# Recognizing a mixed polar and nonpolar surface on a PDZ protein

The site considered here, on a PDZ domain-containing protein from Bradyrhizobium, intermixes hydrocarbon side chains with hydroxyls, amides and exposed backbone. A binder must cover the nonpolar patches while compensating the polar groups for the water they lose.

Target sequence: MVQISGSVLVNVTGLAAAGTVSAPGLRVGDRVIQATAASLDGNINIFEAVVTVDDELQQFGAFGSAVPFEILALRL

Starting design, a helical minibinder of 84 residues: DRLLKYVEKLFDDDEFDPDRVPEILDEVIEAFKENGYELDDDILRWFDLQKRMLKKYKDPKKKKKFAKNVKKSVILLVYLIVNQ

In silico complex, binder last:
């Protein structure tokens, strides 16, 4: 029997300063794998590793401007 | 786990080469399938996004940094999926 992993890919807008990012679709317990920002020169892992509040993601650092990301998370 | 060790070897075989990462990502997808996993569309789209980002980089230093983060993320992904 093949078991399918649960996954979540959401678009979020990162913040100029640390704070709470609106992330509709994330649920408590989702494990963040990577945040990908096409407008930056790299992947940025400055977000909490495990979601603590539904539809939100905590940002621990600053980008200096609003930055769009795609977040991949696993729902285990 | 044999899948996790196989994937780690794909990235670390001879010096890390960012230009091989798009090919390695395809090999990882095939390794999941060969081991009886079906990846969700979101995971497959994430792989496609990583490949597209890698192909756009012109600066070798930035490309290598991005590729190393992709490696770390893929290894974490494999670890979490096989240990669910």
């Amino acid at each position: 029997m093949v078991q399918i992993s649960g996954s979540v890919l959401v678009n979020v807008t990162g913040l100029a300063a640390a704070g709470t990012v609106s992330a509709p679709g994330l649920r408590v317990g989702d494990r963040v794998i990577q945040a990908t920002a096409a407008s930056l020169d790299g992947n940025i892992n400055i977000f909490e590793a495990v979601v603590t509040v539904d539809d939100e993601l905590q940002q621990f650092g600053a980008f200096g401007s609003a930055v769009p990301f795609e977040i991949l998370a696993l729902r285990l | 786990d044999r899948l996790l060790k196989y994937v780690e070897k794909l990235f670390d075989d001879d010096e890390f080469d960012p230009d091989r990462v798009p090919e390695i990502l395809d090999e990882v997808i095939e390794a999941f399938k060969e081991n009886g996993y079906e990846l969700d569309d979101d995971i497959l789209r994430w792989f496609d996004l990583q490949k597209r980002m890698l192909k756009k980089y012109k600066d070798p230093k930035k490309k290598k940094k991005f590729a190393k983060n992709v490696k770390k993320s893929v290894i974490l992904l494999v670890y979490l999926i096989v240990n669910q």

All structures and changes in binding are computed, and none is confirmed by measurement. Each round makes two swaps in the binder and is compared with the baseline, the best design so far.

## Round 1

Asp42 to Asn with Ser73 to Ala is computed to be favorable, and both swaps enter the baseline. On binder helix 3, Asn42 still touches target Leu9 and adds a hydrogen bond to the backbone of target Ser7; unlike a carboxylate, an amide can donate as well as accept. On helix 4, Ala73 stays against target Gln34 without serine's hydrogen bond. Either swap could carry the gain.

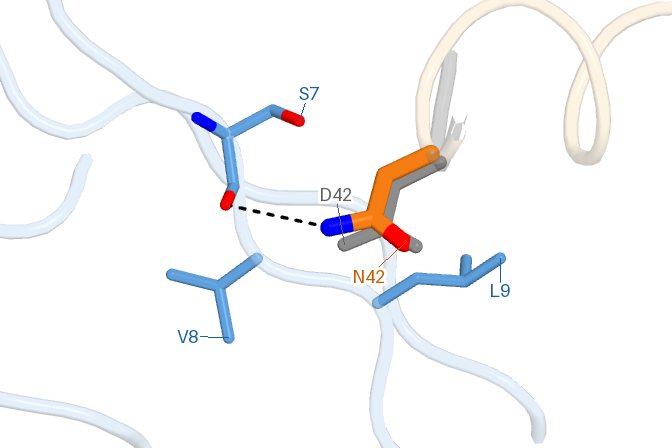
Asp42 to Asn, with the old side chain gray, the new one orange, and target Ser7, Val8 and Leu9 blue. Throughout, dashed lines are the polar contacts of just the one model drawn; the discussion ignores those that don't recur across predictions.

## Round 2

Asn69 to Thr with Leu76 to Tyr leaves predicted binding essentially unchanged, so the baseline stands. Thr69 preserves a hydrogen bond to target Asn43 but loses the packing there. Tyr76, although larger, covers only target Ile33, whereas leucine also reaches Arg31.

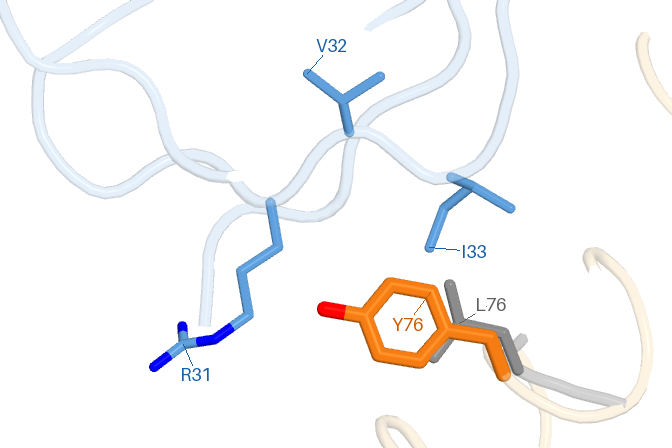
Leu76 to Tyr beside target Arg31, Val32 and Ile33.

## Round 3

Asp1 to Ser with Met53 to Ile gives a better predicted binder, which becomes the baseline. Neither residue at position 1 engages the target steadily. Ile53 retains methionine's contact with target Ala38 and gives up Thr36. A less flexible side chain may cost less to immobilize, though its contribution is not isolated.

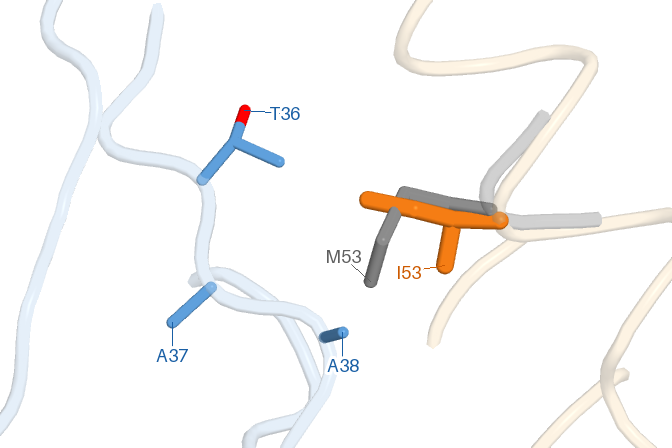
Met53 to Ile near target Thr36, Ala37 and Ala38.

## Round 4

Asp40 to Tyr with Ile43 to Leu is disfavored by the calculation. In a binder loop, Asp40 hydrogen-bonds to both the backbone and side chain of target Ser7. Tyrosine turns instead to target Gln3, Ile4 and Ser5, while Leu43 adds target Leu72. The extra packing may not repay the lost polar bonds.

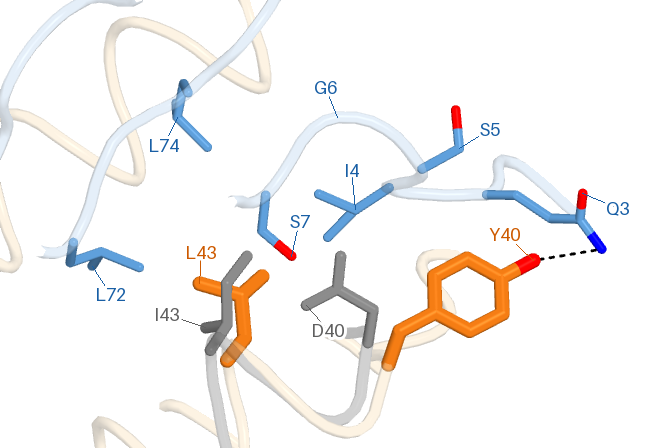
Asp40 to Tyr and Ile43 to Leu, with target Gln3 through Ser7, Leu72 and Leu74.

## Round 5

With Asp40 to Leu and Gln50 to His, predicted binding is much weaker. In the baseline, Asp40 bonds to target Ser7, and Gln50 to target Gln34 and Thr36. Leucine's side chain cannot hydrogen-bond, a plausible liability, but the variant cannot be placed reliably on the target, so its contacts are unknown.

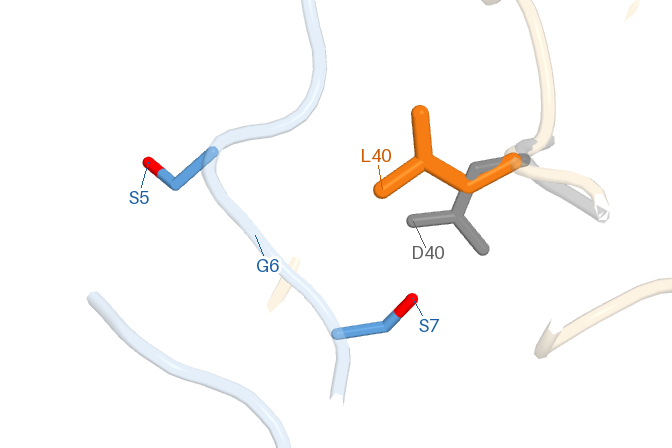
Asp40 to Leu, with target Ser5, Gly6 and Ser7.

## Round 6

For Asn42 to Asp with Ala73 to Ser, the predicted effect is strongly negative. Restoring these starting residues recovers the hydrogen bond from position 73 to target Gln34 but removes those from position 42 to target Ser7. This agrees with round 1 and suggests a poor trade, although the swaps again move together.

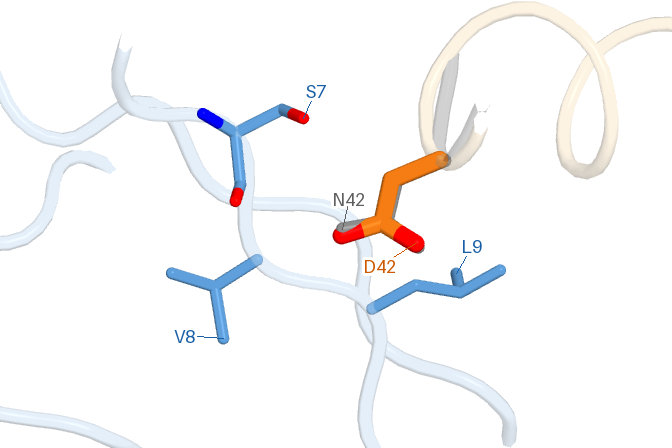
Asn42 to Asp beside target Ser7, Val8 and Leu9.

## Round 7

Trp46 to Gln with Lys65 to Tyr yields a poorer predicted binder. On helix 3, Trp46 lies against target Gln34 and Leu72 and hydrogen-bonds to the former; glutamine bonds instead to target Thr36 and the Glu70 backbone. Tyr65 exchanges lysine's salt bridge to target Asp41 for contact with Ile44. Either change of partners could be costly.

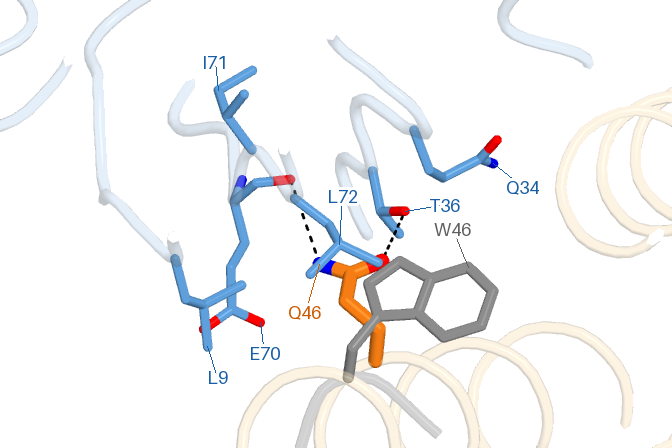
Trp46 to Gln among target Leu9, Gln34, Thr36, Glu70 and Leu72.

## Round 8

Asn42 to His with Trp46 to Val is computed to be unfavorable. Histidine preserves the hydrogen bonds to target Ser7, so these alone do not secure the result. Valine holds target Leu72 but leaves Gln34, and neighboring binder Gln50 loses its bond to target Thr36.

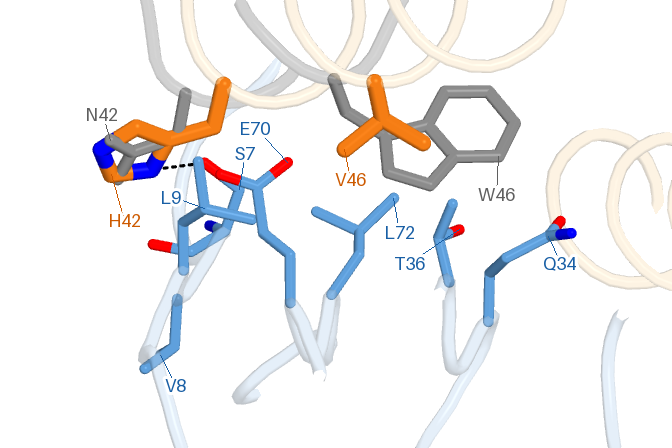
Asn42 to His and Trp46 to Val, with target Ser7, Leu9, Gln34 and Leu72.

## Round 9

After Leu39 to Phe and Trp46 to Ile, predicted binding is weaker. Loop position 39 meets target Ile4 either way. Ile46 contacts target Leu9 and Leu72 but not Gln34, and binder Asn42 and Gln50 lose bonds to the target's Ser7 backbone and Thr36, respectively. Isoleucine, like valine, branches near the backbone and may fit this helical position poorly.

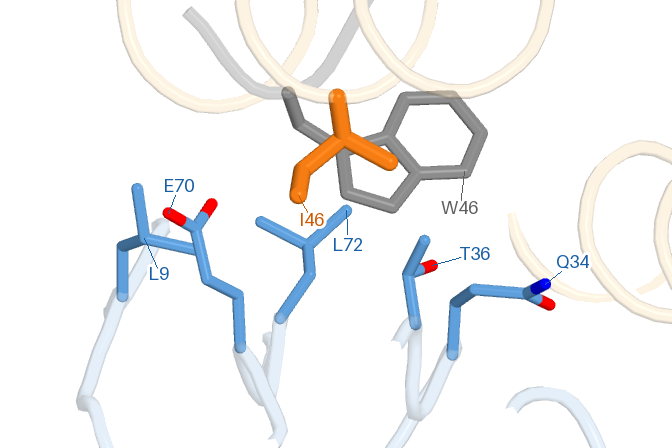
Trp46 to Ile among target Leu9, Gln34, Thr36, Glu70 and Leu72.

## Round 10

The calculation disfavors Phe66 to Tyr with Ala73 to Arg, both on helix 4. Phenylalanine rests on target Thr36 and Asp41, whereas tyrosine shifts to Asn43 and hydrogen-bonds there. Arg73 extends over target Ile33 as well as Gln34 but forms no salt bridge, possibly leaving its charge uncompensated.

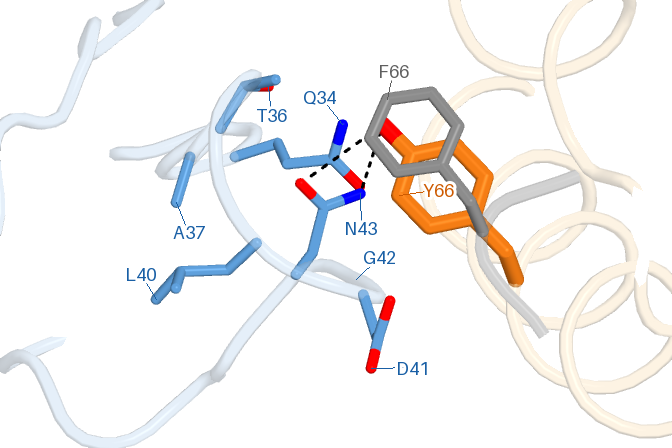
Phe66 to Tyr near target Thr36, Asp41 and Asn43.

## Round 11

Asn42 to Phe with Leu80 to Val has a negative predicted effect. The phenyl ring spreads across target Ser7, Val8 and Leu9 but cannot reproduce the amide's hydrogen bonds. On helix 4, the shorter Val80 keeps target Leu74 and Leu76 and falls short of Arg31. Both losses may contribute.

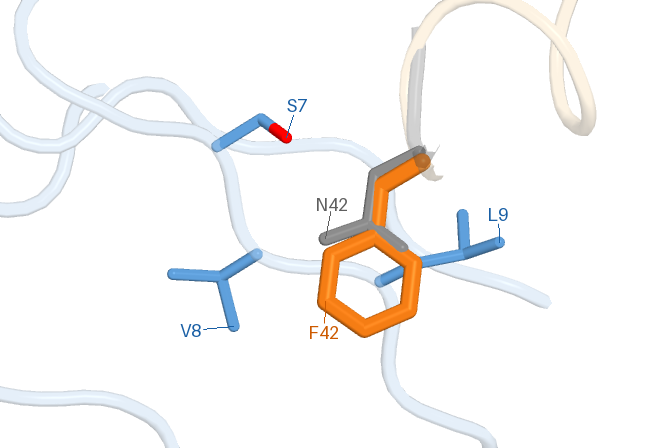
Asn42 to Phe beside target Ser7, Val8 and Leu9.

## Round 12

Gln50 to Asn with Phe66 to Tyr makes a poorer predicted binder. One methylene shorter, Asn50 still bonds to target Gln34 but no longer to Thr36. Tyr66 also leaves target Thr36, settling on Gly42, and binder Lys65 loses its salt bridge to target Asp41. Reduced coverage of this region may be responsible.

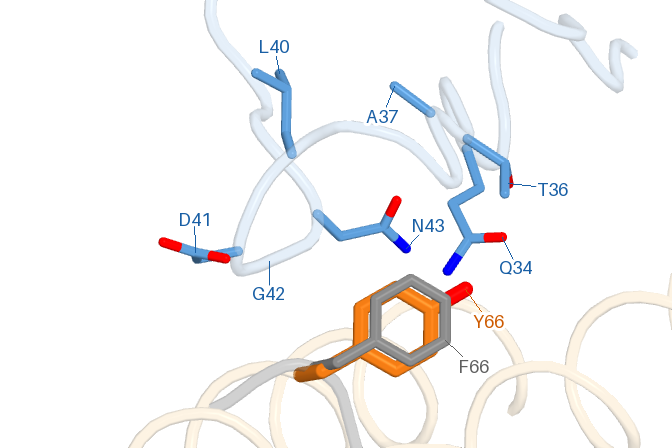
Phe66 to Tyr near target Thr36, Asp41 and Gly42.

## Round 13

Trp46 to Leu with Phe66 to Asn is computed to be unfavorable. Leucine still touches target Gln34 and Leu72 but lacks the indole's hydrogen bond, and binder Gln50 also loses its bond to target Gln34. Asn66 replaces aromatic packing with hydrogen bonds to the target backbone at Asp41 and Asn43, apparently insufficient compensation.

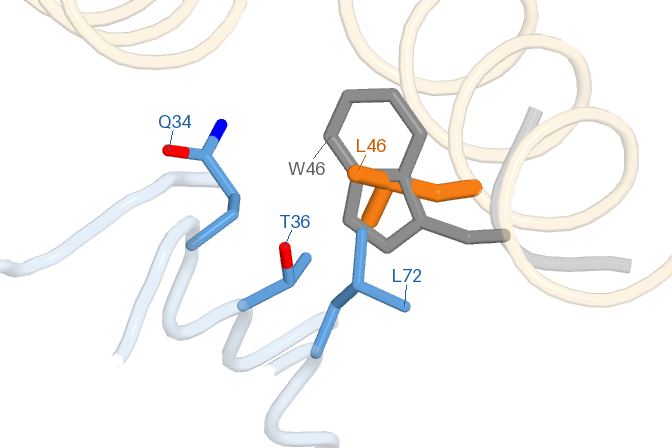
Trp46 to Leu, with target Gln34, Thr36 and Leu72.

## Round 14

With Asp40 to Ser and Leu76 to Val, predicted binding is weaker. Ser40 bonds to the side chain of target Ser7 but misses its backbone, and binder Asn42 loses its bond to that side chain. Val76 only grazes target Ile33, which leucine covers. Both replacements may simply be too short.

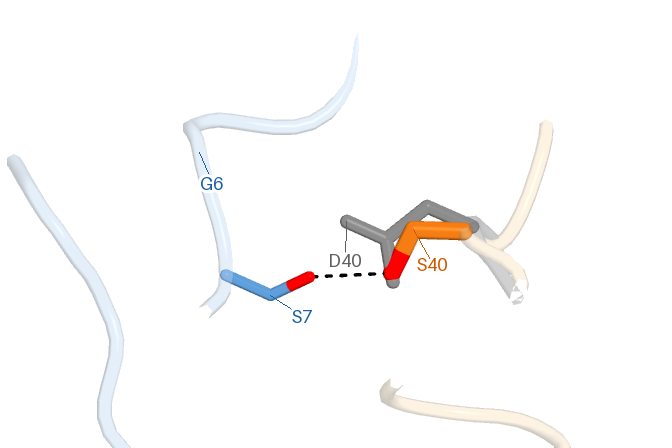
Asp40 to Ser beside target Gly6 and Ser7.

## Round 15

Ile53 to Arg with Phe66 to Arg is disfavored by the calculation. Arg53 leaves target Ala38 for a salt bridge with Glu70, while Arg66 merely brushes target Thr36 and Ala37. An ion pair must compete with water, and here it seems not to repay the lost nonpolar packing.

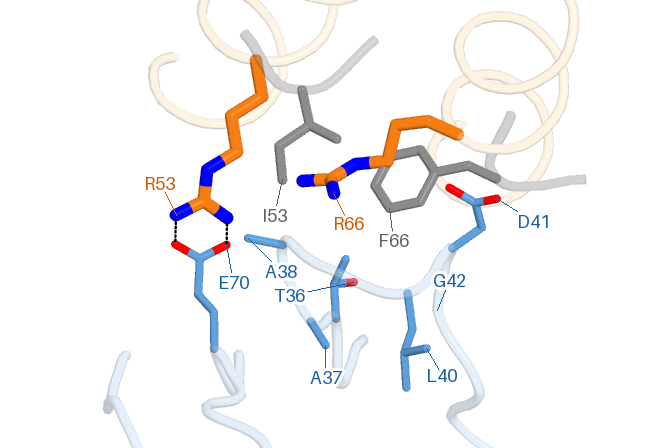
Ile53 to Arg and Phe66 to Arg, with target Thr36, Ala37, Ala38 and Glu70.

## Round 16

Trp46 to Ala with Gln50 to Asn is favored by the calculation, and this design replaces the round 3 baseline. Ala46 touches only target Leu72, and Asn50 bonds to target Gln34 but not Thr36. Elsewhere, binder Glu38 gains a backbone hydrogen bond with target Ile4, although that bond also appears in disfavored variants.

The contacts do not readily explain the gain, but the indole is evidently dispensable. Since Asn50 is part of a disfavored pair in round 12, context may matter: shortening both side chains, a helical turn apart, could let helix 3 seat better.

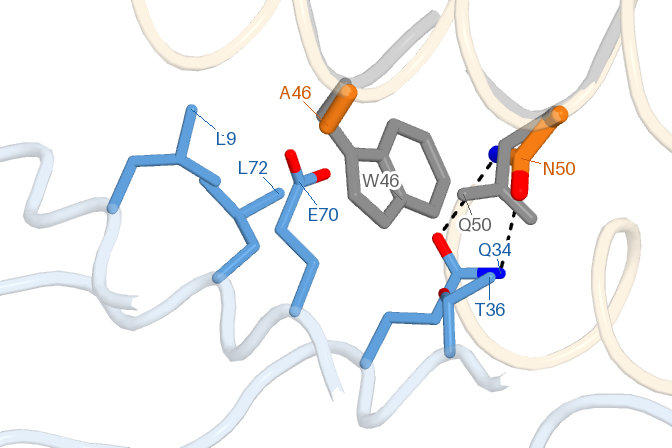
Trp46 to Ala and Gln50 to Asn, with target Gln34, Thr36 and Leu72.

## Round 17

For Gly36 to Tyr with Val70 to Asn, the predicted effect is strongly negative. Position 36 keeps its backbone bond to target Val2, and position 70 remains marginal to target Gln34. Binder Leu80 loses target Arg31, which hardly explains so large an effect. The binder's own fold may suffer, since glycine permits unusual loop geometry and valine may support internal packing.

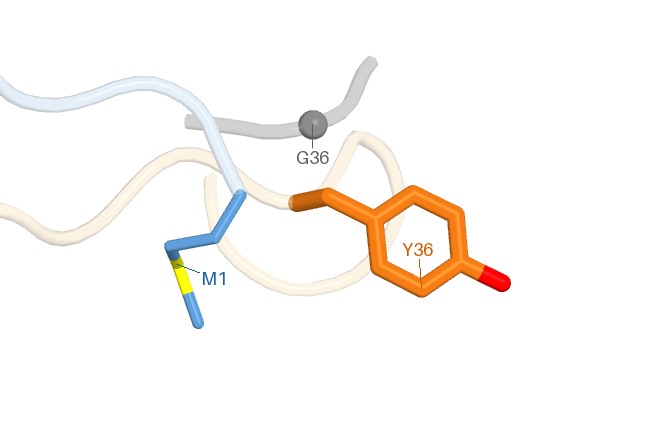
Gly36 to Tyr near target Met1.

## Round 18

Tyr57 to Ile with Ala73 to Arg gives a much poorer predicted binder. Loop residue Tyr57 hydrogen-bonds to the backbone of target Leu40, while isoleucine makes no lasting contact. Arg73 keeps alanine's contacts with target Ile33 and Gln34 and adds a bond to Asn45. The missing hydroxyl, the bulky charge, or both may outweigh that addition.

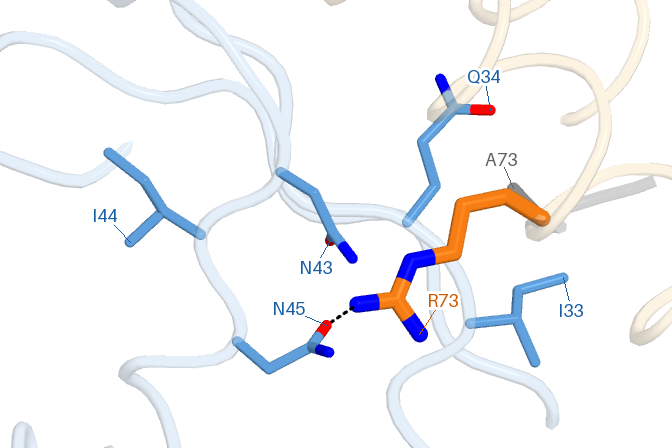
Ala73 to Arg among target Ile33, Gln34, Asn43, Ile44 and Asn45.

## The resulting design

The best design is the round 16 baseline, a far better predicted binder than the start, with a confidently modelled interface. It carries Asp1 to Ser, Asp42 to Asn, Trp46 to Ala, Gln50 to Asn, Met53 to Ile and Ser73 to Ala.

Final sequence: SRLLKYVEKLFDDDEFDPDRVPEILDEVIEAFKENGYELDDNILRAFDLNKRILKKYKDPKKKKKFAKNVKKAVILLVYLIVNQ

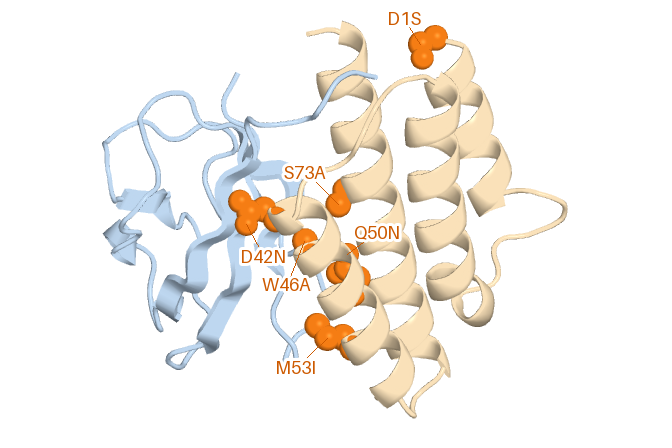
The final complex, with the target pale blue, the binder pale orange and side chains that differ from the start as orange spheres.

## What this target asks of a binder

Because all swaps come in pairs, preferences at single positions are inferences. Around target Ser7, the predictions favor compact hydrogen-bonding groups, binder Asp40 and Asn42. The preceding binder loop, through Gly36 and Glu38, pairs its backbone with target Val2 and Ile4.

At the center, they favor small side chains: binder Ala46 against target Leu72, together with Asn50 bonding to target Gln34, and Ala73 against target Ile33 and Gln34. Nonpolar packing surrounds these, with binder Ile53 on target Ala38, binder Phe66 on target Thr36, and binder Leu76 and Leu80 on target Ile33 and Leu74, respectively. Binder Tyr57 adds a bond to the target's Leu40 backbone.

The predictions disfavor designs that put hydrophobic or aromatic groups at binder positions 40 and 42, make 66 more polar, shorten 76 or 80, or place arginine at 53 or 73. An added hydrogen bond or salt bridge does not by itself ensure stronger predicted binding on this surface.